Fitting a small helical binder to HlyU

A protein surface that mixes greasy side chains, charges and exposed backbone poses an awkward chemical problem. A partner has to cover the hydrophobic parts while giving each polar group it buries a substitute for the water it displaces. This site on the transcriptional activator HlyU from Phreatobacter stygius presented such a mixture, with leucine and phenylalanine on an N-terminal helix, and lysine and arginine along a nearby strand. All structures here were computer models, and all binding outcomes were predictions drawn from them.

The target sequence was: MSFLKSLFGRRAASEEAKAPDPAHALEYKGFVIRATPFKNEGQFQTAGSIEKEIDGVRQEHKFLRADRHASFEDAVTFSLSKGRQIIDEQGDRVFR

The starting design, an 82-residue minibinder, was: GPAELAAFRAAVAVGLPVEELLQLLLVAMGEDYDDFARDGTPDEELFRRIEERAKRDPRKMRIFREFLREVREEVERRRAAQ

Predicted starting complex, target first:
Amino acid sequence: MSFLKSLFGRRAASEEAKAPDPAHALEYKGFVIRATPFKNEGQFQTAGSIEKEIDGVRQEHKFLRADRHASFEDAVTFSLSKGRQIIDEQGDRVFR
Amino acid sequence: GPAELAAFRAAVAVGLPVEELLQLLLVAMGEDYDDFARDGTPDEELFRRIEERAKRDPRKMRIFREFLREVREEVERRRAAQ
Repeated sequence: MSFLKSLFGRRAASEEAKAPDPAHALEYKGFVIRATPFKNEGQFQTAGSIEKEIDGVRQEHKFLRADRHASFEDAVTFSLSKGRQIIDEQGDRVFR
Repeated sequence: GPAELAAFRAAVAVGLPVEELLQLLLVAMGEDYDDFARDGTPDEELFRRIEERAKRDPRKMRIFREFLREVREEVERRRAAQ
């Protein structure tokens, strides 16, 4: 397993998939949460991003969690819920 | 330990996105990120907590060592490019 390969793969995929699908995105407390689950060993991995424009600059925090789901739509729902939880706990500090 | 922490600090110094790398590490270990991070947890403290968890399970410790090997290699690559 390569952690750096996985890191750069996620960043490349994130740049490619910037057009939002409204069913996979959520506006929450001034942030945009985007669910980006991906197939891993026959299941869908919890993944997404949290974005906000602060003083004209787009801020982004990517998140990945160990939870896996049998269906893509379950992974989307869980990822959006996780994004809300992260925002509730950290607010703007998620961008560090 | 001290050697592992030094490797982590070197990664921070060369600009590696260490928080994102720690998320990948925890997924690989099958661990819940939210058990390790709380509001305001510094990345260095998160790293220490992950190391302590890895010590409890030889398979997780192997994953942790593989992570550090890759990090050390990338730090050396970045230093050589300066």

The binder's second helix lay across the site. Its Leu21, Leu24, Leu25 and Ala28 met the target's N-terminal helix, while its Gln23 and Val27 met the strand around target Leu64. The following binder loop paired Asp34 and Asp39 with positive charges on the target, and the fourth helix brought binder Phe67, Glu70 and Glu74 against the start of the target chain. Each mutant was built from the baseline, meaning the best design up to that point, and every mutation was in the binder.

The binder carrying Glu20Leu and Gln23Lys was predicted to fall far below the baseline. Binder Glu20 had formed salt bridges with target Arg10 and Arg11, and binder Gln23 had hydrogen-bonded to target Arg65 and the backbone of target Lys62 and Leu64. The mutant had no reliable bound position, plausibly because leucine carries no charge and lysine cannot accept a hydrogen bond as an amide does.

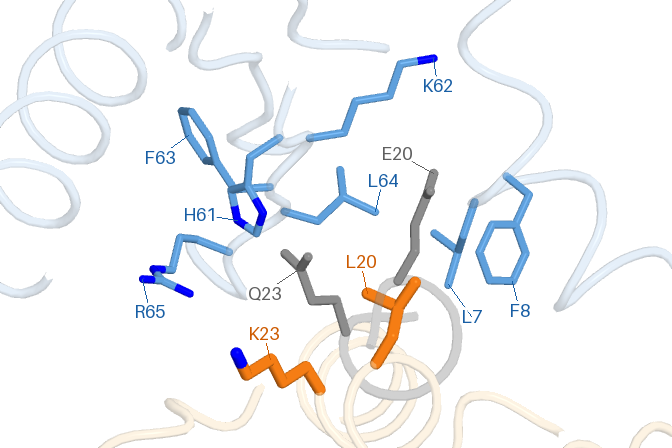
Glu20Leu and Gln23Lys near target Leu7 and Lys62 to Arg65, with old side chains in gray, new ones in orange and target residues in blue. In every panel, a dashed line is a polar contact in that particular model; the description keeps to bonds found in a majority of the models.

Pro17Val, Val27Gly, Asp34Glu and Phe67Ile together were predicted to be very harmful to binding. In the baseline, binder Pro17 and Phe67 rested on the target helix, binder Val27 covered target Leu64 to Ala66, and binder Asp34 paired with target Arg65 and Lys82. No convincing complex emerged. Lost hydrophobic surface and a displaced carboxylate were both possible causes.

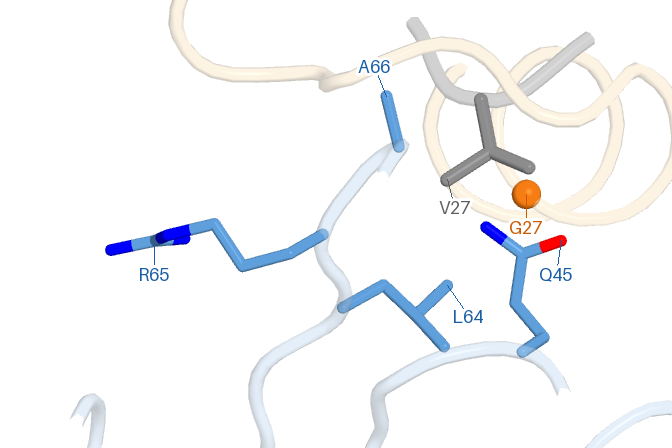
Val27Gly beside target Gln45, Leu64, Arg65 and Ala66.

For Leu24Asn, Asp39Tyr, Glu70Ile and Arg78Trp, the computed effect was strongly unfavorable. The set put a polar group where leucine had met target Leu7 and Leu64, and removed the acids that engaged target Arg93 and the backbone of target Phe3 and Leu4. Binder Arg78 had only grazed target Phe8. The mutant could not be placed with confidence.

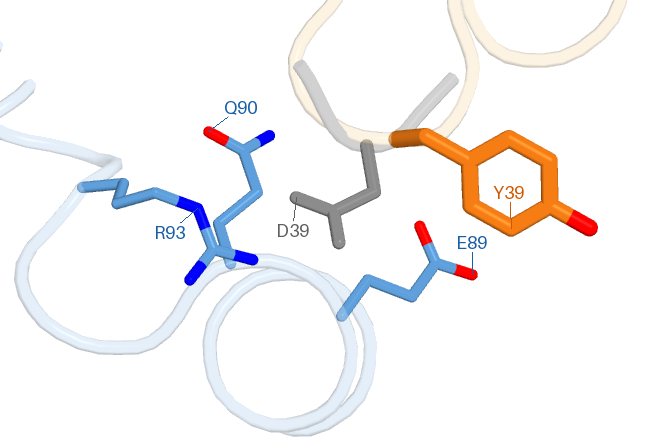
Asp39Tyr, overlaid on the baseline pose, near target Glu89, Gln90 and Arg93.

With Pro17Arg, Glu20Ala, Gln23Arg and Asp34Glu included, the binder was expected to trail the baseline badly. It lost the acid that had paired with target Arg10 and Arg11 and gained arginines facing an already positive surface. Repulsion was a reasonable suspect, as was losing the amide on the target strand, but the model was too uncertain to show new contacts.

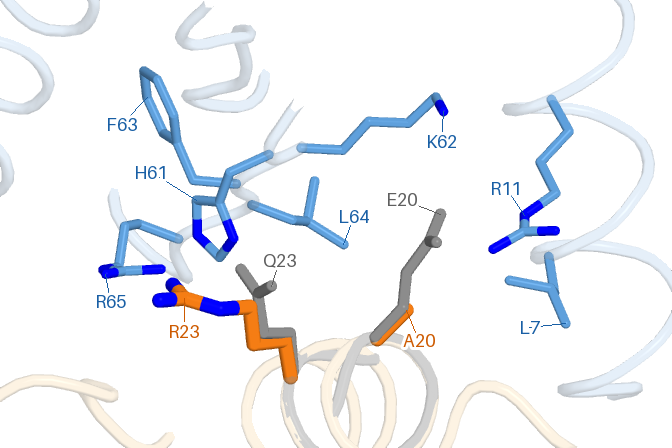
Gln23Arg and Glu20Ala, overlaid on the baseline pose, with target Leu7, Arg11 and His61 to Arg65.

A mutant bearing Phe67Ser and Glu70Tyr underperformed the baseline in predicted binding. Binder Phe67 had leaned on target Phe3, while binder Glu70 had hydrogen-bonded to target Ser2 and the backbone just beyond it. A carboxylate suits the start of a helix, where backbone NH groups lack partners. Losing it or the neighboring aromatic contact may explain why no dependable pose formed.

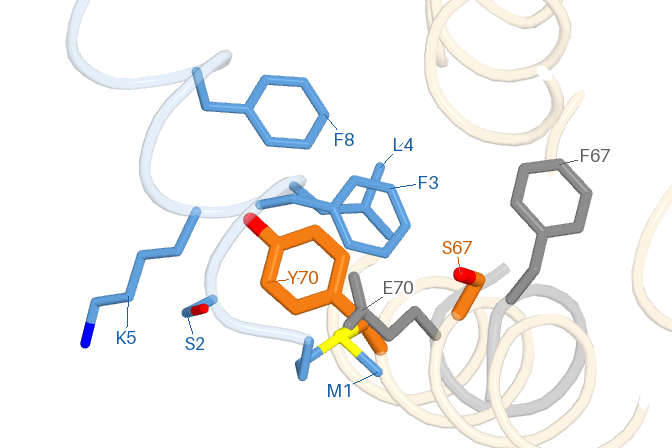
Glu70Tyr and Phe67Ser with target Met1 to Lys5 and Phe8.

Val27Trp with Phe67Trp was likely detrimental to binding, according to the models. Binder Trp27 reached target Phe38 and hydrogen-bonded to target Gln45, keeping valine's contact with target Leu64 but losing those with Arg65 and Ala66. Binder Trp67 still touched target Phe3, but binder Leu21 and Leu25 no longer did. The larger rings seemed to gain contacts at the expense of existing packing.

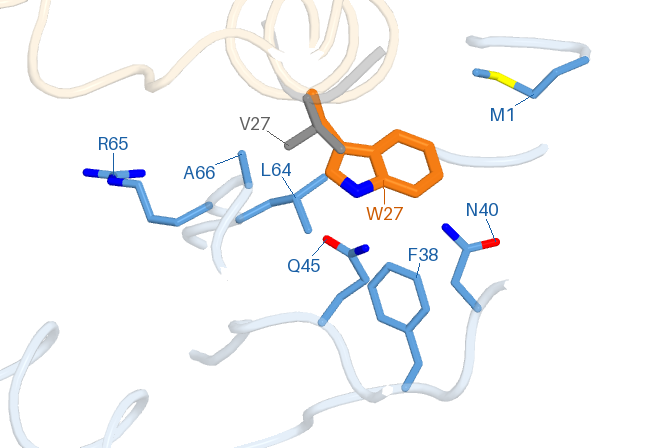
Val27Trp among target Phe38, Gln45 and Leu64 to Ala66.

The predicted effect of Gly30His and Arg78Tyr on binding was favorable. Binder His30 lightly brushed target Glu41, Ala66 and Arg68, where glycine had made no lasting contact, and binder Tyr78 gave up arginine's faint touch on target Phe8. Such marginal contacts did not explain the gain. This mutant became the baseline.

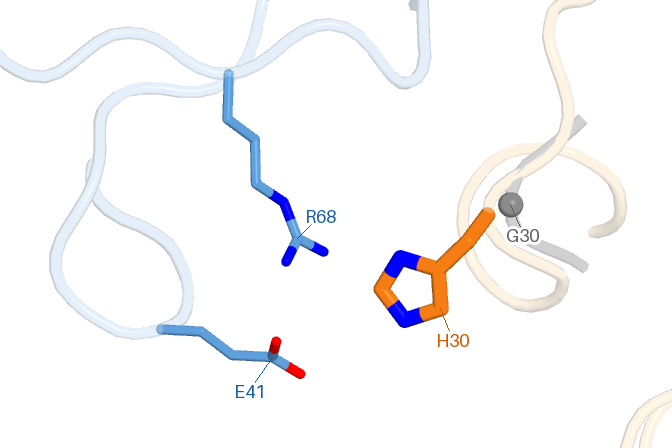
Gly30His near target Glu41 and Arg68.

Once Arg38Tyr, Asp39Asn, Glu66Leu and Glu70Leu were added, the binder was expected to bind less well than the new baseline. The loop lost its salt bridges to target Glu89 and Arg93. Binder Leu66 settled against target Met1 and Leu4, and binder Leu70 against target Leu4, Lys5 and Phe8, but the glutamate's hydrogen bonds were gone and the pose shifted. Greasy contacts apparently did not make up for the polar ones.

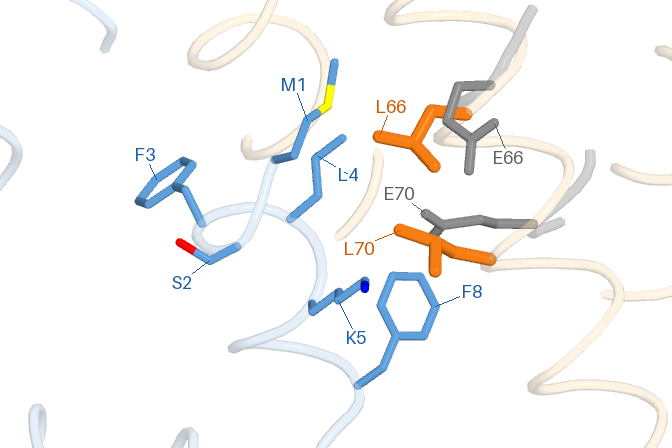
Glu70Leu and Glu66Leu with target Met1 to Lys5 and Phe8.

The design carrying Gln23Arg, Leu24Phe, Glu45Ala and Arg59Glu fell far short of the baseline in computed binding. Binder Glu45 and Arg59 had no persistent target contacts, so suspicion fell on binder Gln23 and Leu24, which both met target Leu64. Bulkier side chains may not have fitted there, though no trustworthy pose was available to check.

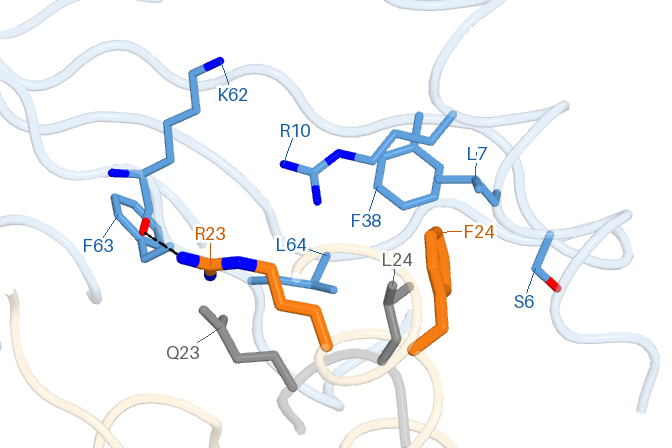
Leu24Phe and Gln23Arg near target Ser6, Leu7 and Lys62 to Leu64.

Leu24Asn, Ala28Tyr and His30Ala were predicted to be severely detrimental. Binder Leu24 had nestled against target Ser6, Leu7 and Leu64, and binder Ala28 against target Phe3, while binder His30 had hardly reached the target. The mutant's placement was uncertain. Asparagine probably suited the hydrophobic patch poorly, and tyrosine may have crowded it.

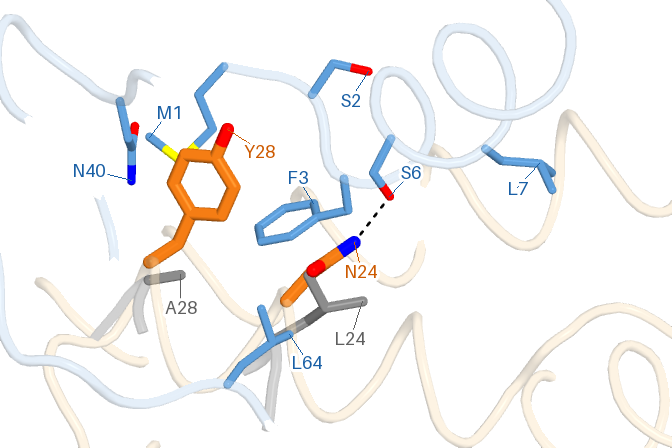
Ala28Tyr and Leu24Asn with target Met1, Phe3, Leu7 and Leu64.

For Glu20Tyr, His30Gly, Ile63Leu and Glu66Arg, the modeled effect on binding was favorable. Binder Tyr20 gave up the salt bridges to target Arg10 and Arg11 and lay across target Leu7, Lys62 and Leu64, spanning helix and strand. Binder Arg66 hydrogen-bonded to the backbone of target Met1, where glutamate had merely grazed target Phe3. Either could have helped, while binder positions 30 and 63 stayed peripheral. All four mutations were carried forward, restoring the binder's original Gly30.

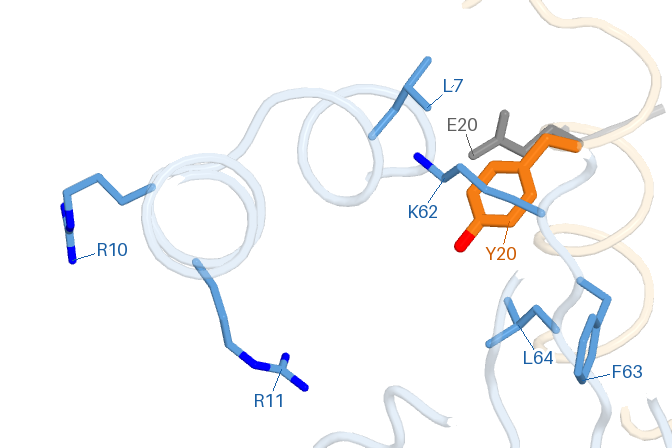
Glu20Tyr with target Leu7, Arg10, Arg11 and Lys62 to Leu64.

With Phe8Leu, Ala28Gly and Asp43Ser in place, the binder was predicted to outbind that baseline. Binder positions 8 and 43 never consistently reached the target, and binder Gly28 only skimmed target Met1, where alanine had pressed on both Met1 and Phe3. Elsewhere, binder Gln23 gained packing against target Leu64, and binder Asp39 a hydrogen bond to target His61, while binder Leu24 and Val27 lost some contacts. A subtle resettling may have helped, but the cause was unclear. This became the baseline.

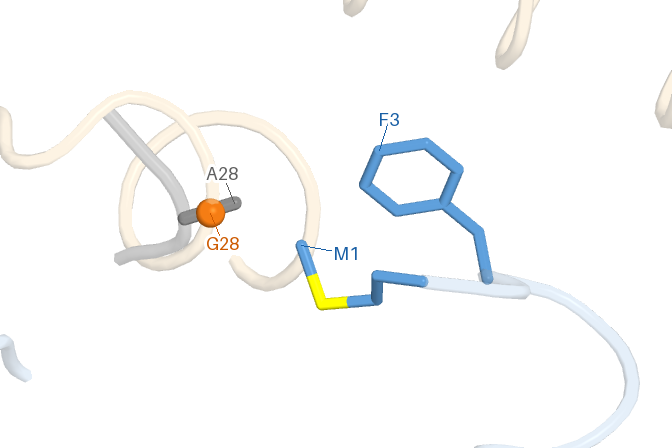
Ala28Gly beside target Met1 and Phe3.

The mutant with Tyr20Glu and Gln23Arg was predicted to underperform the baseline by a wide margin. It lost the ring lying on target Leu7, Arg10, Lys62 and Leu64 as well as the amide bonded to the strand, and had no reliable pose. Earlier baselines had docked with glutamate at binder position 20, which made Gln23Arg the likelier culprit.

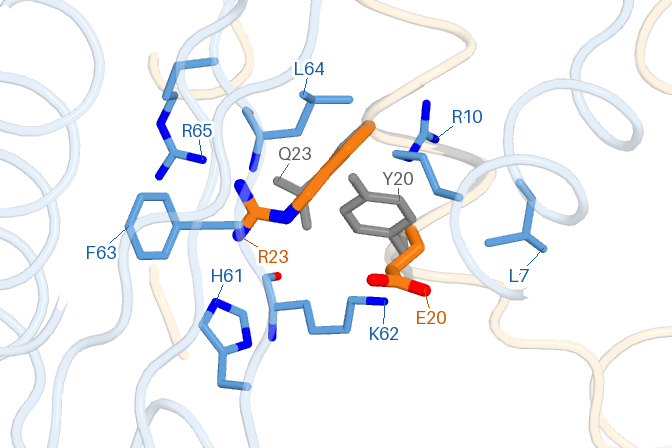
Tyr20Glu and Gln23Arg, overlaid on the baseline pose, with target Leu7, Arg10 and His61 to Arg65.

Arg38Asn, Leu63Arg, Arg66Ala and Val71Ala were together predicted to be very detrimental to binding. Binder Asn38 kept the contact with target Gln90, but binder Arg63 lost leucine's light touch on target Phe3, and binder Ala66 lost the hydrogen bond to target Met1. Binder Ala71 met target Phe8, where valine had brushed target Leu4. The whole pose moved, taking binder Pro17 and Tyr20 off target Leu7, which may have cost more than the new contacts supplied.

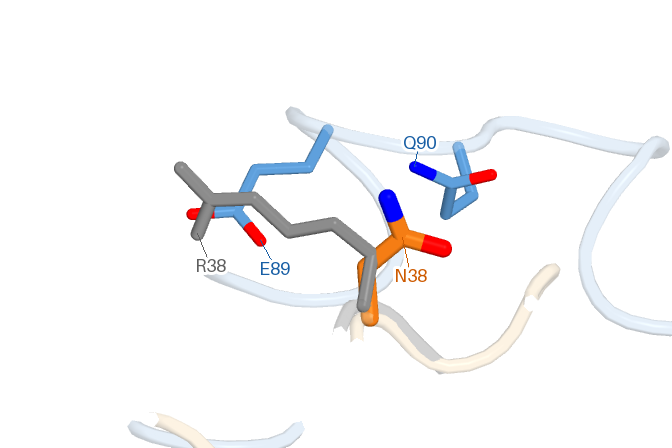
Arg38Asn beside target Glu89 and Gln90.

For Tyr20Ala, Gln23Arg and Asp34Glu, the computed effect on binding was highly unfavorable. Alanine was presumably too small to span target Leu7 and Leu64, and arginine a poor stand-in for the amide on the strand. Glutamate kept the charge that had paired with target Arg65 and Lys82, but on a longer arm. No clear complex formed to separate these effects.

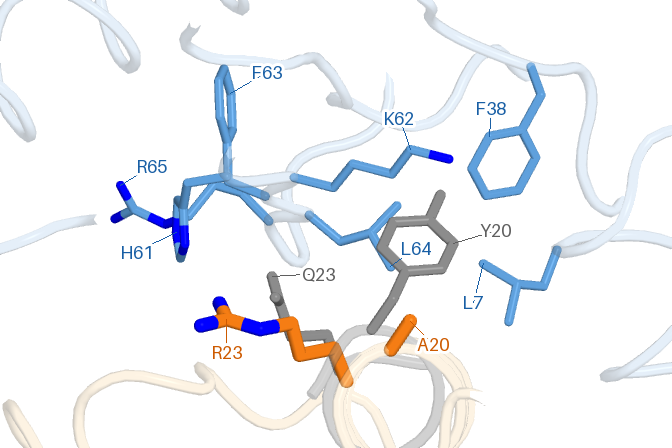
Tyr20Ala and Gln23Arg with target Leu7, Phe38 and His61 to Arg65.

With Leu24Arg, Tyr33Phe and Asp34Asn included, the binder was expected to lag far behind the baseline. Binder Leu24 had rested on target Leu64, binder Tyr33 had leaned on target Arg65, and binder Asp34 had bridged target Arg65 and Lys82. The models found no settled position for the mutant. Placing a charge against leucine and neutralizing the acid seemed likelier causes than losing tyrosine's hydroxyl.

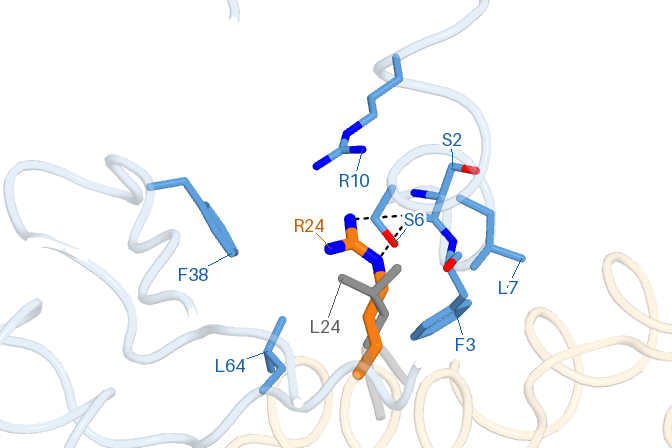
Leu24Arg among target Phe3, Ser6, Leu7, Arg10 and Leu64.

The binder carrying Glu19Asp, Tyr20Glu, Gln23Arg and Val27Ile did much worse than the baseline in predicted binding. Binder Glu19 had no regular partner on the target, but the other three original residues all converged on target Leu64. The docking was again unreliable, as in every mutant with arginine at binder position 23, so little could be learned about the two conservative swaps.

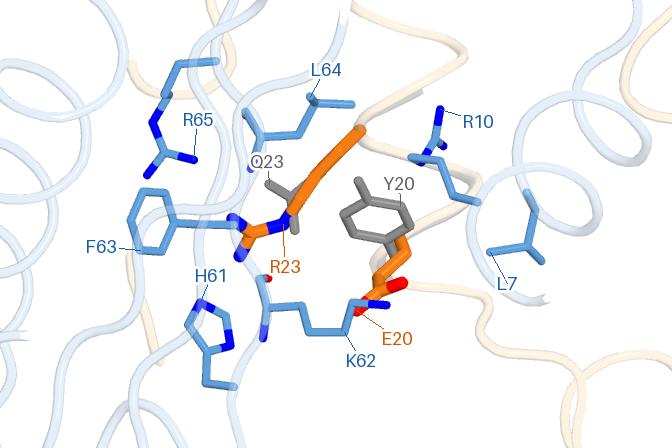
Tyr20Glu and Gln23Arg, laid onto the baseline pose, near target Leu7, Arg10 and His61 to Arg65.

Gly28Leu with Glu70Trp was modeled as very harmful to binding. Binder Leu28 reached target Phe3 and Leu4, where glycine had only skimmed target Met1. Binder Trp70 lay against target Met1, without glutamate's hydrogen bonds to the start of the target helix. Binder Pro17 and Tyr20 also left target Leu7, and binder Leu21 left target Leu4, suggesting that the added bulk or lost bonds had unseated that helix.

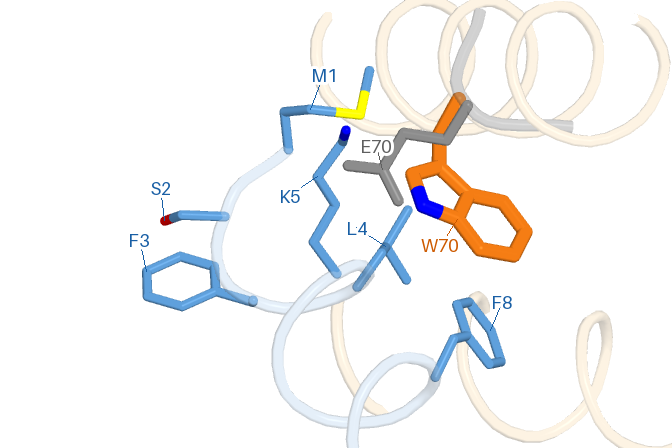
Glu70Trp with target Met1 to Lys5 and Phe8.

The predicted effect of Gln23Leu and Leu63Glu was strongly unfavorable. Leucine is close to glutamine in size, but its side chain could not replace the hydrogen bonds to target Lys62, Leu64 and Arg65. Binder Leu63 had scarcely met target Phe3, though a charge there may also have hurt. No credible bound arrangement emerged.

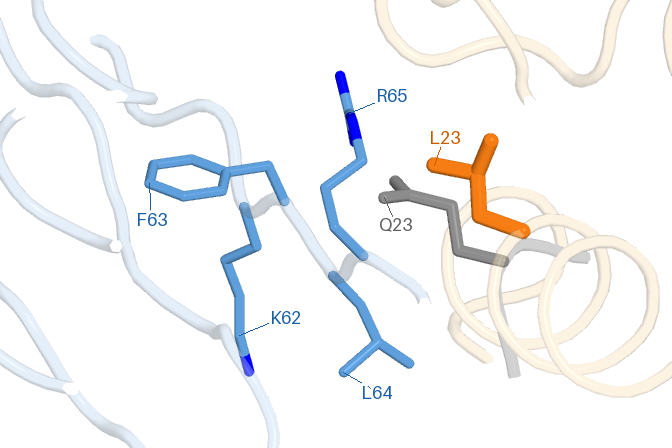
Gln23Leu, overlaid on the baseline pose, beside target Lys62 to Arg65.

The best design overall carried Phe8Leu, Glu20Tyr, Ala28Gly, Asp43Ser, Ile63Leu, Glu66Arg and Arg78Tyr. It was predicted to bind far better than the starting design, with a confidently modeled interface.

Its sequence was: GPAELAALRAAVAVGLPVEYLLQLLLVGMGEDYDDFARDGTPSEELFRRIEERAKRDPRKMRLFRRFLREVREEVERYRAAQ

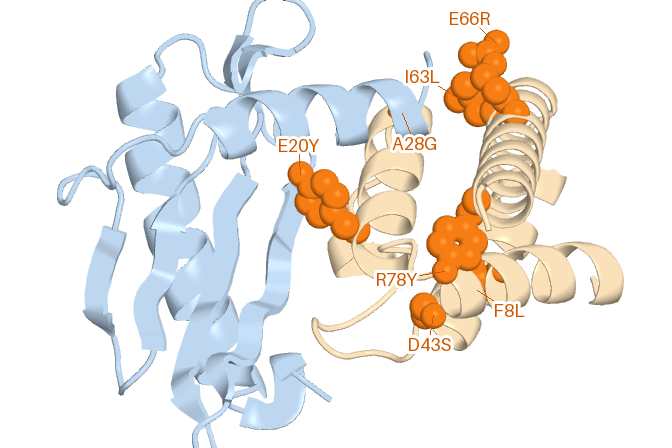
The whole final complex, with the target in pale blue, the binder in pale orange and the side chains that differ from the start as orange spheres.

The predictions favored a binder that combined close hydrophobic packing with well-placed polar groups. Binder Gln23 supplied an amide to the backbone of the target strand, binder Glu70 a carboxylate to the start of the target helix, and binder Asp34 a short acid to target Arg65 and Lys82, supported by binder Asp39. Every mutant that altered one of these fared worse, although each also carried other mutations. Around them, the models favored leucines at binder positions 21, 24 and 25, valine at 27 and phenylalanine at 67 to cover target Phe3, Leu4, Leu7 and Leu64. Tyrosine at binder position 20 and arginine at 66 arrived together in an improved mutant, and position 28 did best when small. The predictions argued against positive charge at binder positions 23 and 24, against extra bulk at 24, 27, 28 and 67, and against trading hydrogen bonds to the target backbone for more greasy surface.